Interface mutations in a nanobody designed against a hookworm tRNA-intron lyase

The target is a tRNA-intron lyase from the hookworm family Ancylostomatidae, an enzyme that cuts introns out of precursor tRNAs. The sequence used here may represent only one domain. The modelled site spans a helix with several charged residues, the loop that follows it, and neighbouring strands and loops rich in tyrosine and histidine. All structures and binding effects described here are computed predictions, and none is an experimental measurement.

Target sequence: MPCTRDHRARNIVFHDLWRKGYYLTSGEQYGCAYLVYEGIPGEVHAKYLLDFVMDDEEASMINIISLVRVATQVKKELLLAVVASDSSHPHYISFNRFRPYSKEYE

Starting nanobody sequence: EVQLVESGGGLVQPGGSLRLSCAASGSTSSIDLKAWYRQAPGKGRELVAGIFSSGGTRYADSVKGRFTISRDNAKNTLYLQMNSLRPEDTAVYYCAFPTLRGYVGADYEYWGQGTLVTVSS

Predicted complex (target, then binder):
Amino acid sequence: MPCTRDHRARNIVFHDLWRKGYYLTSGEQYGCAYLVYEGIPGEVHAKYLLDFVMDDEEASMINIISLVRVATQVKKELLLAVVASDSSHPHYISFNRFRPYSKEYE
Amino acid sequence: EVQLVESGGGLVQPGGSLRLSCAASGSTSSIDLKAWYRQAPGKGRELVAGIFSSGGTRYADSVKGRFTISRDNAKNTLYLQMNSLRPEDTAVYYCAFPTLRGYVGADYEYWGQGTLVTVSS
Repeated sequence: MPCTRDHRARNIVFHDLWRKGYYLTSGEQYGCAYLVYEGIPGEVHAKYLLDFVMDDEEASMINIISLVRVATQVKKELLLAVVASDSSHPHYISFNRFRPYSKEYE
Repeated sequence: EVQLVESGGGLVQPGGSLRLSCAASGSTSSIDLKAWYRQAPGKGRELVAGIFSSGGTRYADSVKGRFTISRDNAKNTLYLQMNSLRPEDTAVYYCAFPTLRGYVGADYEYWGQGTLVTVSS
């Protein structure tokens, strides 16, 4: 029985974040997969909303725009997880305020 | 680039104490989590303790109340105070700075070489 890509990706990301010391709860009330915490839920506020890149590029863009608005309203950061079909190594794209200035190229 | 060097491991009796240090070189201001992991023979690596940039801490259940993670940002050093040590704490201990912040080609985990802790009579 093949798992859907969504189920596989969710398990990979859950394990990766759990291994890194984060706590996760459902993000359903915000329209995303997970809320991500740097402490026990209920004792601290969630730091991130987390969702996955969708297969459909147009639907994924609409979802990203919606989640950026929600994250801004609730003053949280947005993480998008990318899990390639041939890898168990997740990558994260952070959508938070840009860095004001950087000299790293000079 | 961040480089991590652990020290402070050794042989200790059950009930004893050790303090591990992890000296970091390079800029760590962008690191969200600094952590200690351990790996016992024949087992996978497990999180022992972590400290987030926010100050939040996480401990494995098996070490709660006995181990304390701390940091000295001025010295760019992470510590693990291990008290009431037990034979099952025997493992190689690694300092690690996992990251969630990245972009294509830039996400990376930083690991030290490890320091051996042996708890034995």

Residues are numbered sequentially along each chain, without an antibody numbering scheme, and every mutation is in the binder. In the starting model, the binder's L33, Y37, P98, T99 and E109 gather around R19 and K20 of the target helix. The CDR2 residues F52, S54 and R58 face the target's G21, Y22, Y23 and E38. From CDR3, L100 rests against the target's L17, Y22 and Y92, and R101 forms a salt bridge with its E77.

The first candidate carries G56F in CDR2, where the glycine only grazes the target's E38. The mutation is predicted to stabilize the complex. The new ring lies against the target's E38 and V44, and probably covers surface that glycine leaves exposed. Although the binder's R58 loses a hydrogen bond to the backbone of target Y22, this candidate becomes the best design so far.

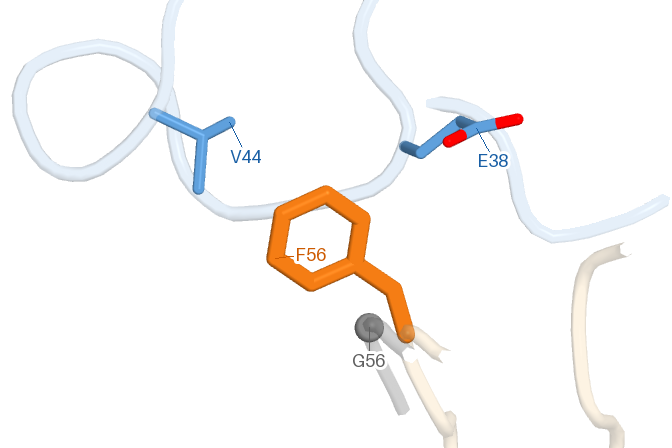
G56F beside target E38 and V44, with the old residue in gray, the new one in orange and the target's residues in blue. Only one of the repeated predictions is pictured each time, with dashes for its possible hydrogen bonds; the discussion ignores those that don't recur across predictions.

F52V alters a CDR2 phenylalanine that sits against the target's G21, Y22 and E38. The predicted effect is strongly negative, and the mutation is dropped. The model cannot place this binder reliably, so its contacts are unknown, but valine is plausibly too short to cover the same patch.

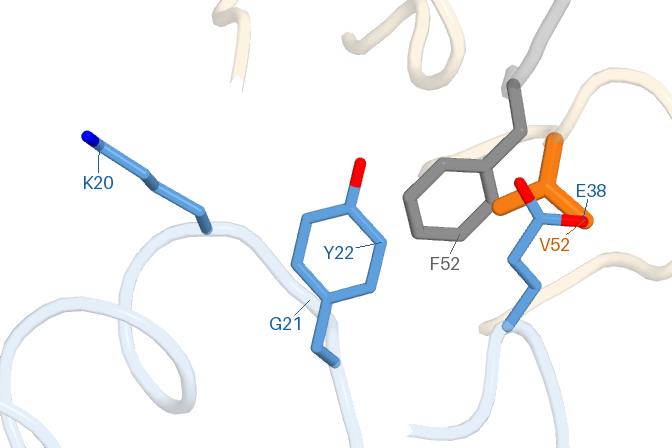
F52V with target K20, G21, Y22 and E38.

F52V/S54N combines that substitution with a change to the serine that hydrogen-bonds to target E38. The pair is predicted to be highly deleterious, again without a dependable binding mode, and is not kept. Since F52V alone has a similar effect, little can be said about asparagine beyond its failure to compensate.

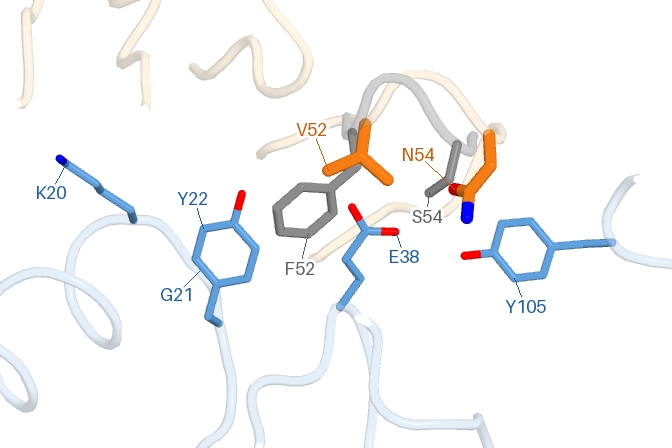
F52V/S54N laid onto the earlier design's pose, near target K20, G21, Y22 and E38.

R58I replaces a CDR2 arginine that hydrogen-bonds to the backbone of target G21 and lies along G21 and Y23. It is predicted to destabilize the complex severely and is discarded. The binder's position becomes uncertain. A likely explanation is that isoleucine has neither the reach of arginine nor a side-chain hydrogen-bond donor.

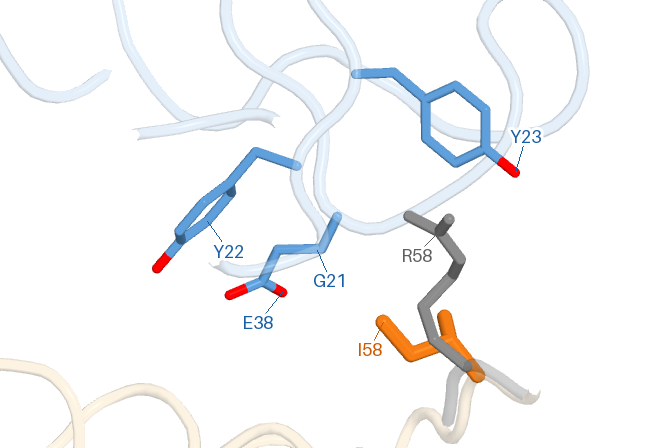
R58I laid onto the earlier design's pose, with target G21, Y22, Y23 and E38.

R58K exchanges the same arginine, at target G21 and Y23, for the other long basic residue. Here too the predicted effect is strongly negative, no trustworthy arrangement emerges, and arginine stays. Positive charge alone thus seems insufficient. The flat guanidinium group, able both to donate hydrogen bonds and to lie against an aromatic ring, may be what counts.

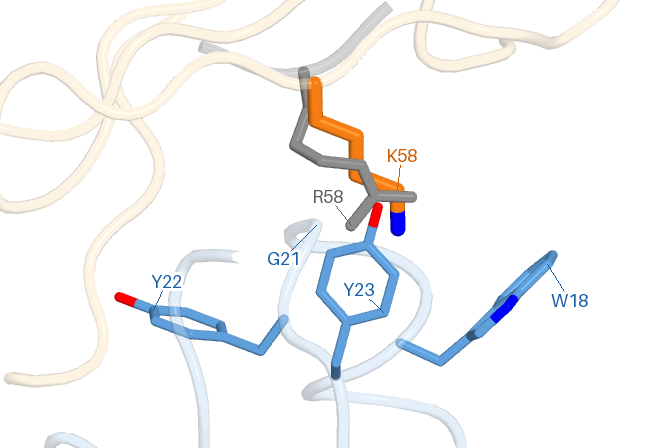
R58K with target W18, G21, Y22 and Y23.

Y108D changes a CDR3 tyrosine that has no consistent contact with the target. This mutation is predicted to be beneficial. The aspartate forms a salt bridge with target K20 and a hydrogen bond with H89, suggesting that a short acidic side chain can use polar partners that the tyrosine did not. The best design so far now carries G56F/Y108D.

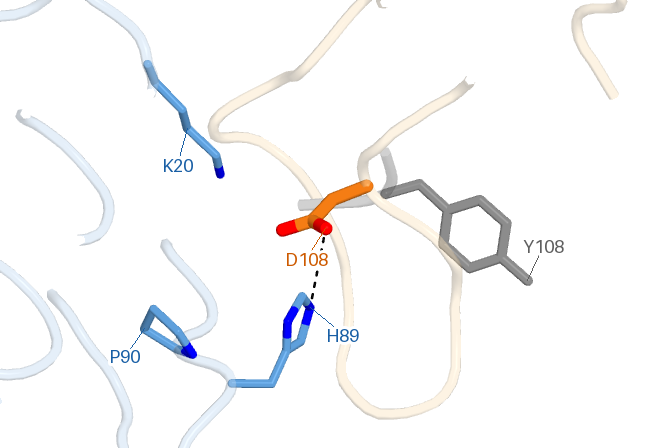
Y108D with target K20, H89 and P90.

Y103W enlarges a CDR3 residue that only brushes target H91. The change is predicted to be neutral. Tryptophan makes the same marginal contact, so its extra surface apparently goes unused, and tyrosine is retained.

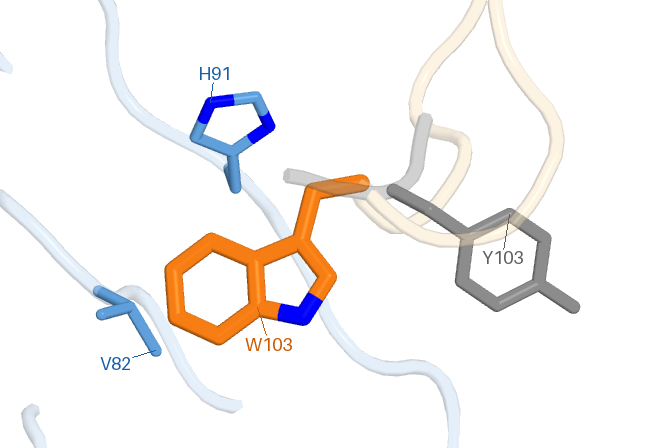
Y103W near target V82 and H91.

F52Y/G102Q adds a hydroxyl to the ring lying on target G21, Y22 and E38, and gives a side chain to a CDR3 glycine in slight contact with target H91 and Y92. The predicted effect is negative, and neither mutation is carried forward. Y52 hydrogen-bonds to the backbone of target G21 and rests on E38 and G39, leaving Y22, while Q102 remains peripheral. The binder's D32 and F56 find new contacts, but its S54 and F56 lose their hold on target E38, and its L33 leaves K20. This rearrangement may cost more than the new bond supplies, although the two mutations cannot be separated here.

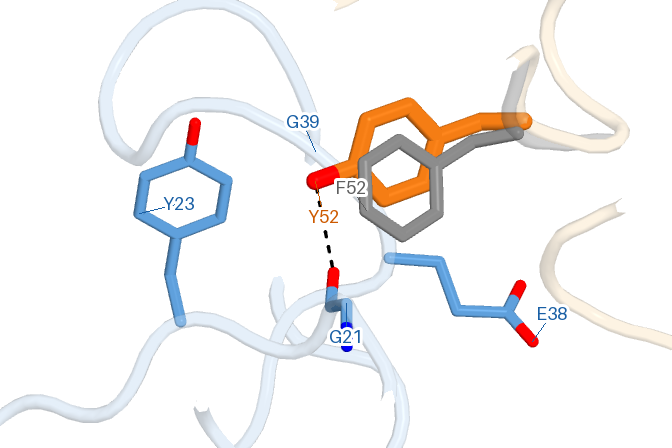
F52Y with target G21, Y23, E38 and G39, the old binder laid onto the new pose.

F56Y adds a hydroxyl to the phenylalanine that covers target E38 and V44. Its predicted effect is negligible, so F56 remains. Tyrosine keeps the contact with E38 but not with V44, which suggests that having a ring against E38 matters more than its exact placement.

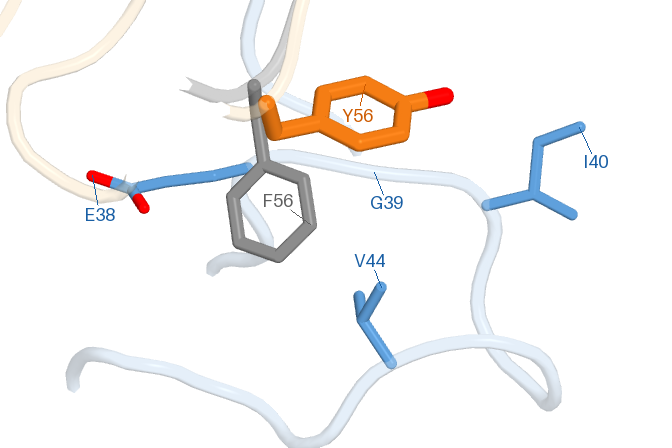
F56Y with target E38, G39, I40 and V44.

R58K is next tested in the design containing D108, where the arginine hydrogen-bonds to target Y23 as well as to the G21 backbone. It is predicted to destabilize the complex, though by a smaller margin than before, and is not adopted. Lysine keeps the bond to G21 and still lies along G21 and Y23, but the hydrogen bond to Y23 is gone, and the binder's F52 loses contact with G21. Both lysine results are consistent with a preference for the broader guanidinium group.

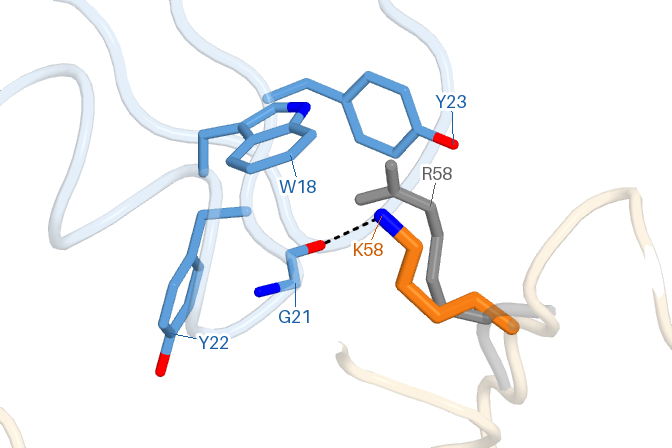
R58K beside target W18, G21, Y22 and Y23.

Y103F removes the hydroxyl from the tyrosine at the edge of target H91. The mutation is predicted to be neutral and is not kept. The phenylalanine settles against target V82, H91 and I93, and the binder's R101 also reaches H91, but its L100 loses target Y22. The gains and the loss may cancel, and additional contacts evidently do not guarantee a better prediction.

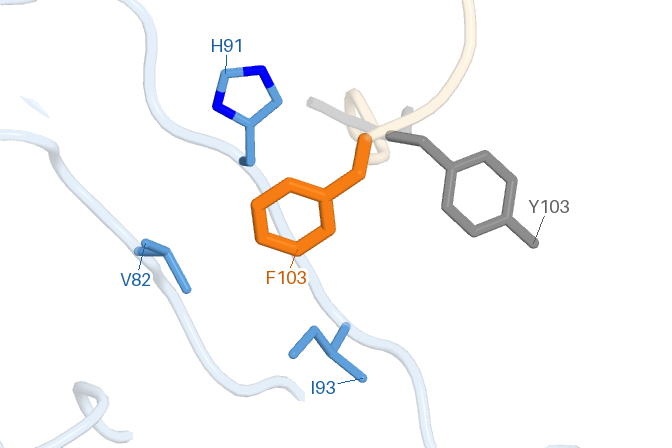
Y103F with target V82, H91 and I93.

F52Y is then made alone, again replacing the phenylalanine that faces target G21, Y22 and E38. It is predicted to be strongly deleterious, with no reliable placement of the binder, and is set aside. Tyrosine is therefore disfavoured without G102Q, perhaps because its hydroxyl cannot be accommodated without shifting the interface. The contacts do not explain why the double mutant suffered less.

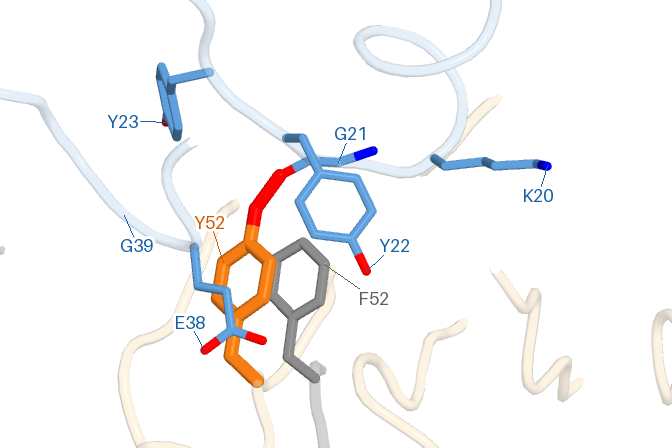
F52Y with target K20, G21, Y22, Y23, E38 and G39.

K34R/P98I changes a CDR1 lysine with no persistent target contact and a CDR3 proline that rests on target K20. The predicted effect is positive, and both mutations join the best design so far. R34 still makes no lasting contact, and I98 continues to lie against K20. The binder's T99 loses its backbone hydrogen bond to K20, whereas its R101 regains the salt bridge with target E77 seen in the starting model and contacts L79 and S94. Removing the proline may let CDR3 settle differently, but neither mutation is tested alone, so the credit belongs to the pair.

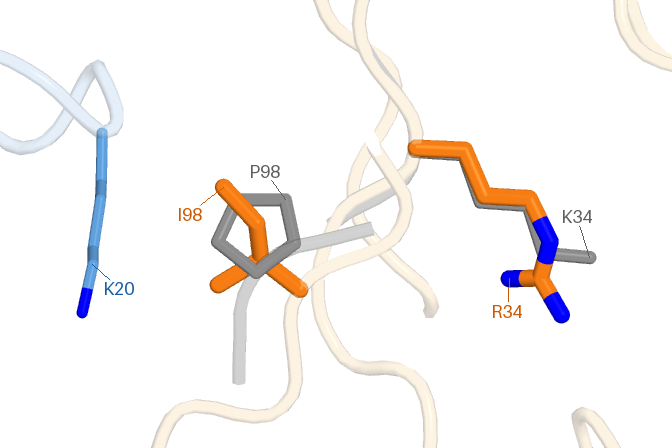
K34R/P98I, with target K20 drawn.

E109Y replaces a CDR3 glutamate that forms salt bridges with target R19 and K20 while sitting near the like-charged D16. The mutation is predicted to destabilize the complex greatly and is rejected. Tyrosine hydrogen-bonds to R19 and rests on K20, but cannot pair with their charges. The binder's D108 re-forms its salt bridge with K20, absent from the best design so far, while coming close to target D16. This seems a poor substitute for the glutamate's ion pairs.

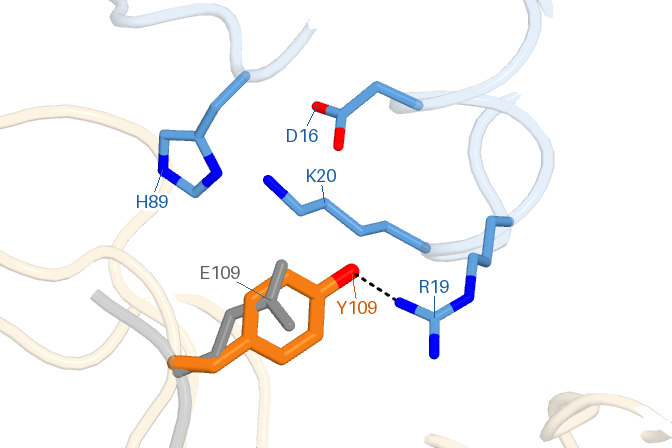
E109Y with target D16, R19, K20 and H89.

F56W/L100M alters the ring on target E38 and V44 together with the leucine nestled among target L17, Y22, Y48, L79 and Y92. The combination is predicted to be neutral and is not carried forward. W56 keeps the phenylalanine's partners. M100 retains Y22, L79 and Y92 but loses L17 and Y48, and the binder's R101 loses its salt bridge with target E77 and its contact with L79. Both positions may tolerate similar hydrophobic residues, or opposing effects may be hidden in the pair.

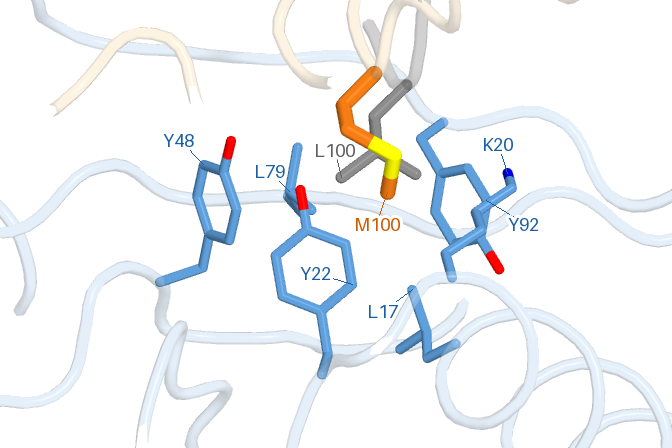
L100M with target L17, K20, Y22, Y48, L79 and Y92.

E109D shortens the glutamate that bridges to target R19 and K20 by one methylene group. The predicted effect is strongly negative, and glutamate is retained. Aspartate makes only a glancing contact with K20, the salt bridges disappear, and the binder's D108 loses its hydrogen bond to target H89. Together with E109Y, this suggests that the position needs both negative charge and enough length to deliver it.

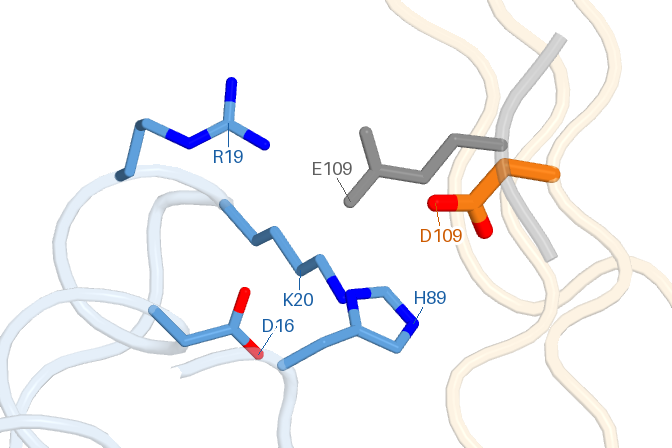
E109D with target D16, R19, K20 and H89.

The best design overall carries K34R/G56F/P98I/Y108D. It is predicted to be a large improvement on the starting nanobody, although confidence in its modelled interface is only moderate.

Final nanobody sequence: EVQLVESGGGLVQPGGSLRLSCAASGSTSSIDLRAWYRQAPGKGRELVAGIFSSGFTRYADSVKGRFTISRDNAKNTLYLQMNSLRPEDTAVYYCAFITLRGYVGADDEYWGQGTLVTVSS

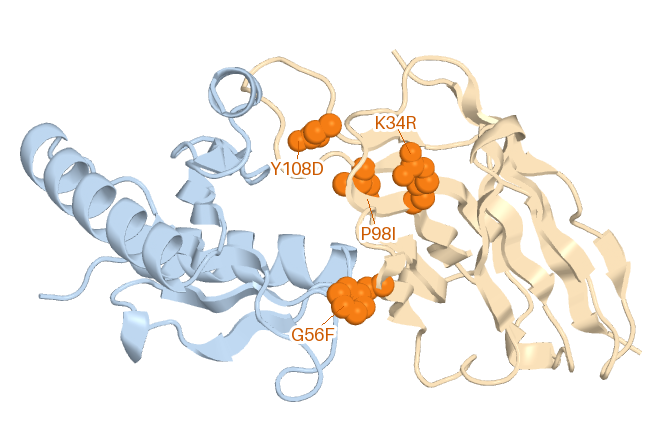
The whole final complex, with the target in pale blue, the binder in pale orange and the side chains that differ from the start as orange spheres.

The predictions favour a binder that combines precisely placed polar groups with hydrophobic cover. Binder position 52 prefers phenylalanine against target Y22 and E38, position 58 prefers arginine beside target Y23, and position 109 prefers a glutamate that reaches target R19 and K20. An aromatic ring at 56 is favoured over glycine for covering target E38, and aspartate at 108 is favoured over tyrosine, with its hydrogen bond to target H89 persisting in the final model. R34 and I98 are supported only as a pair. Leucine at 100 occupies the hydrophobic patch around target Y22, L79 and Y92, where methionine appears tolerated alongside W56, while the choice of aromatic residue at 103 makes little difference. The changes to avoid, according to the predictions, are shrinking or hydroxylating F52, replacing R58 even with lysine, and removing the charge or shortening the reach of E109.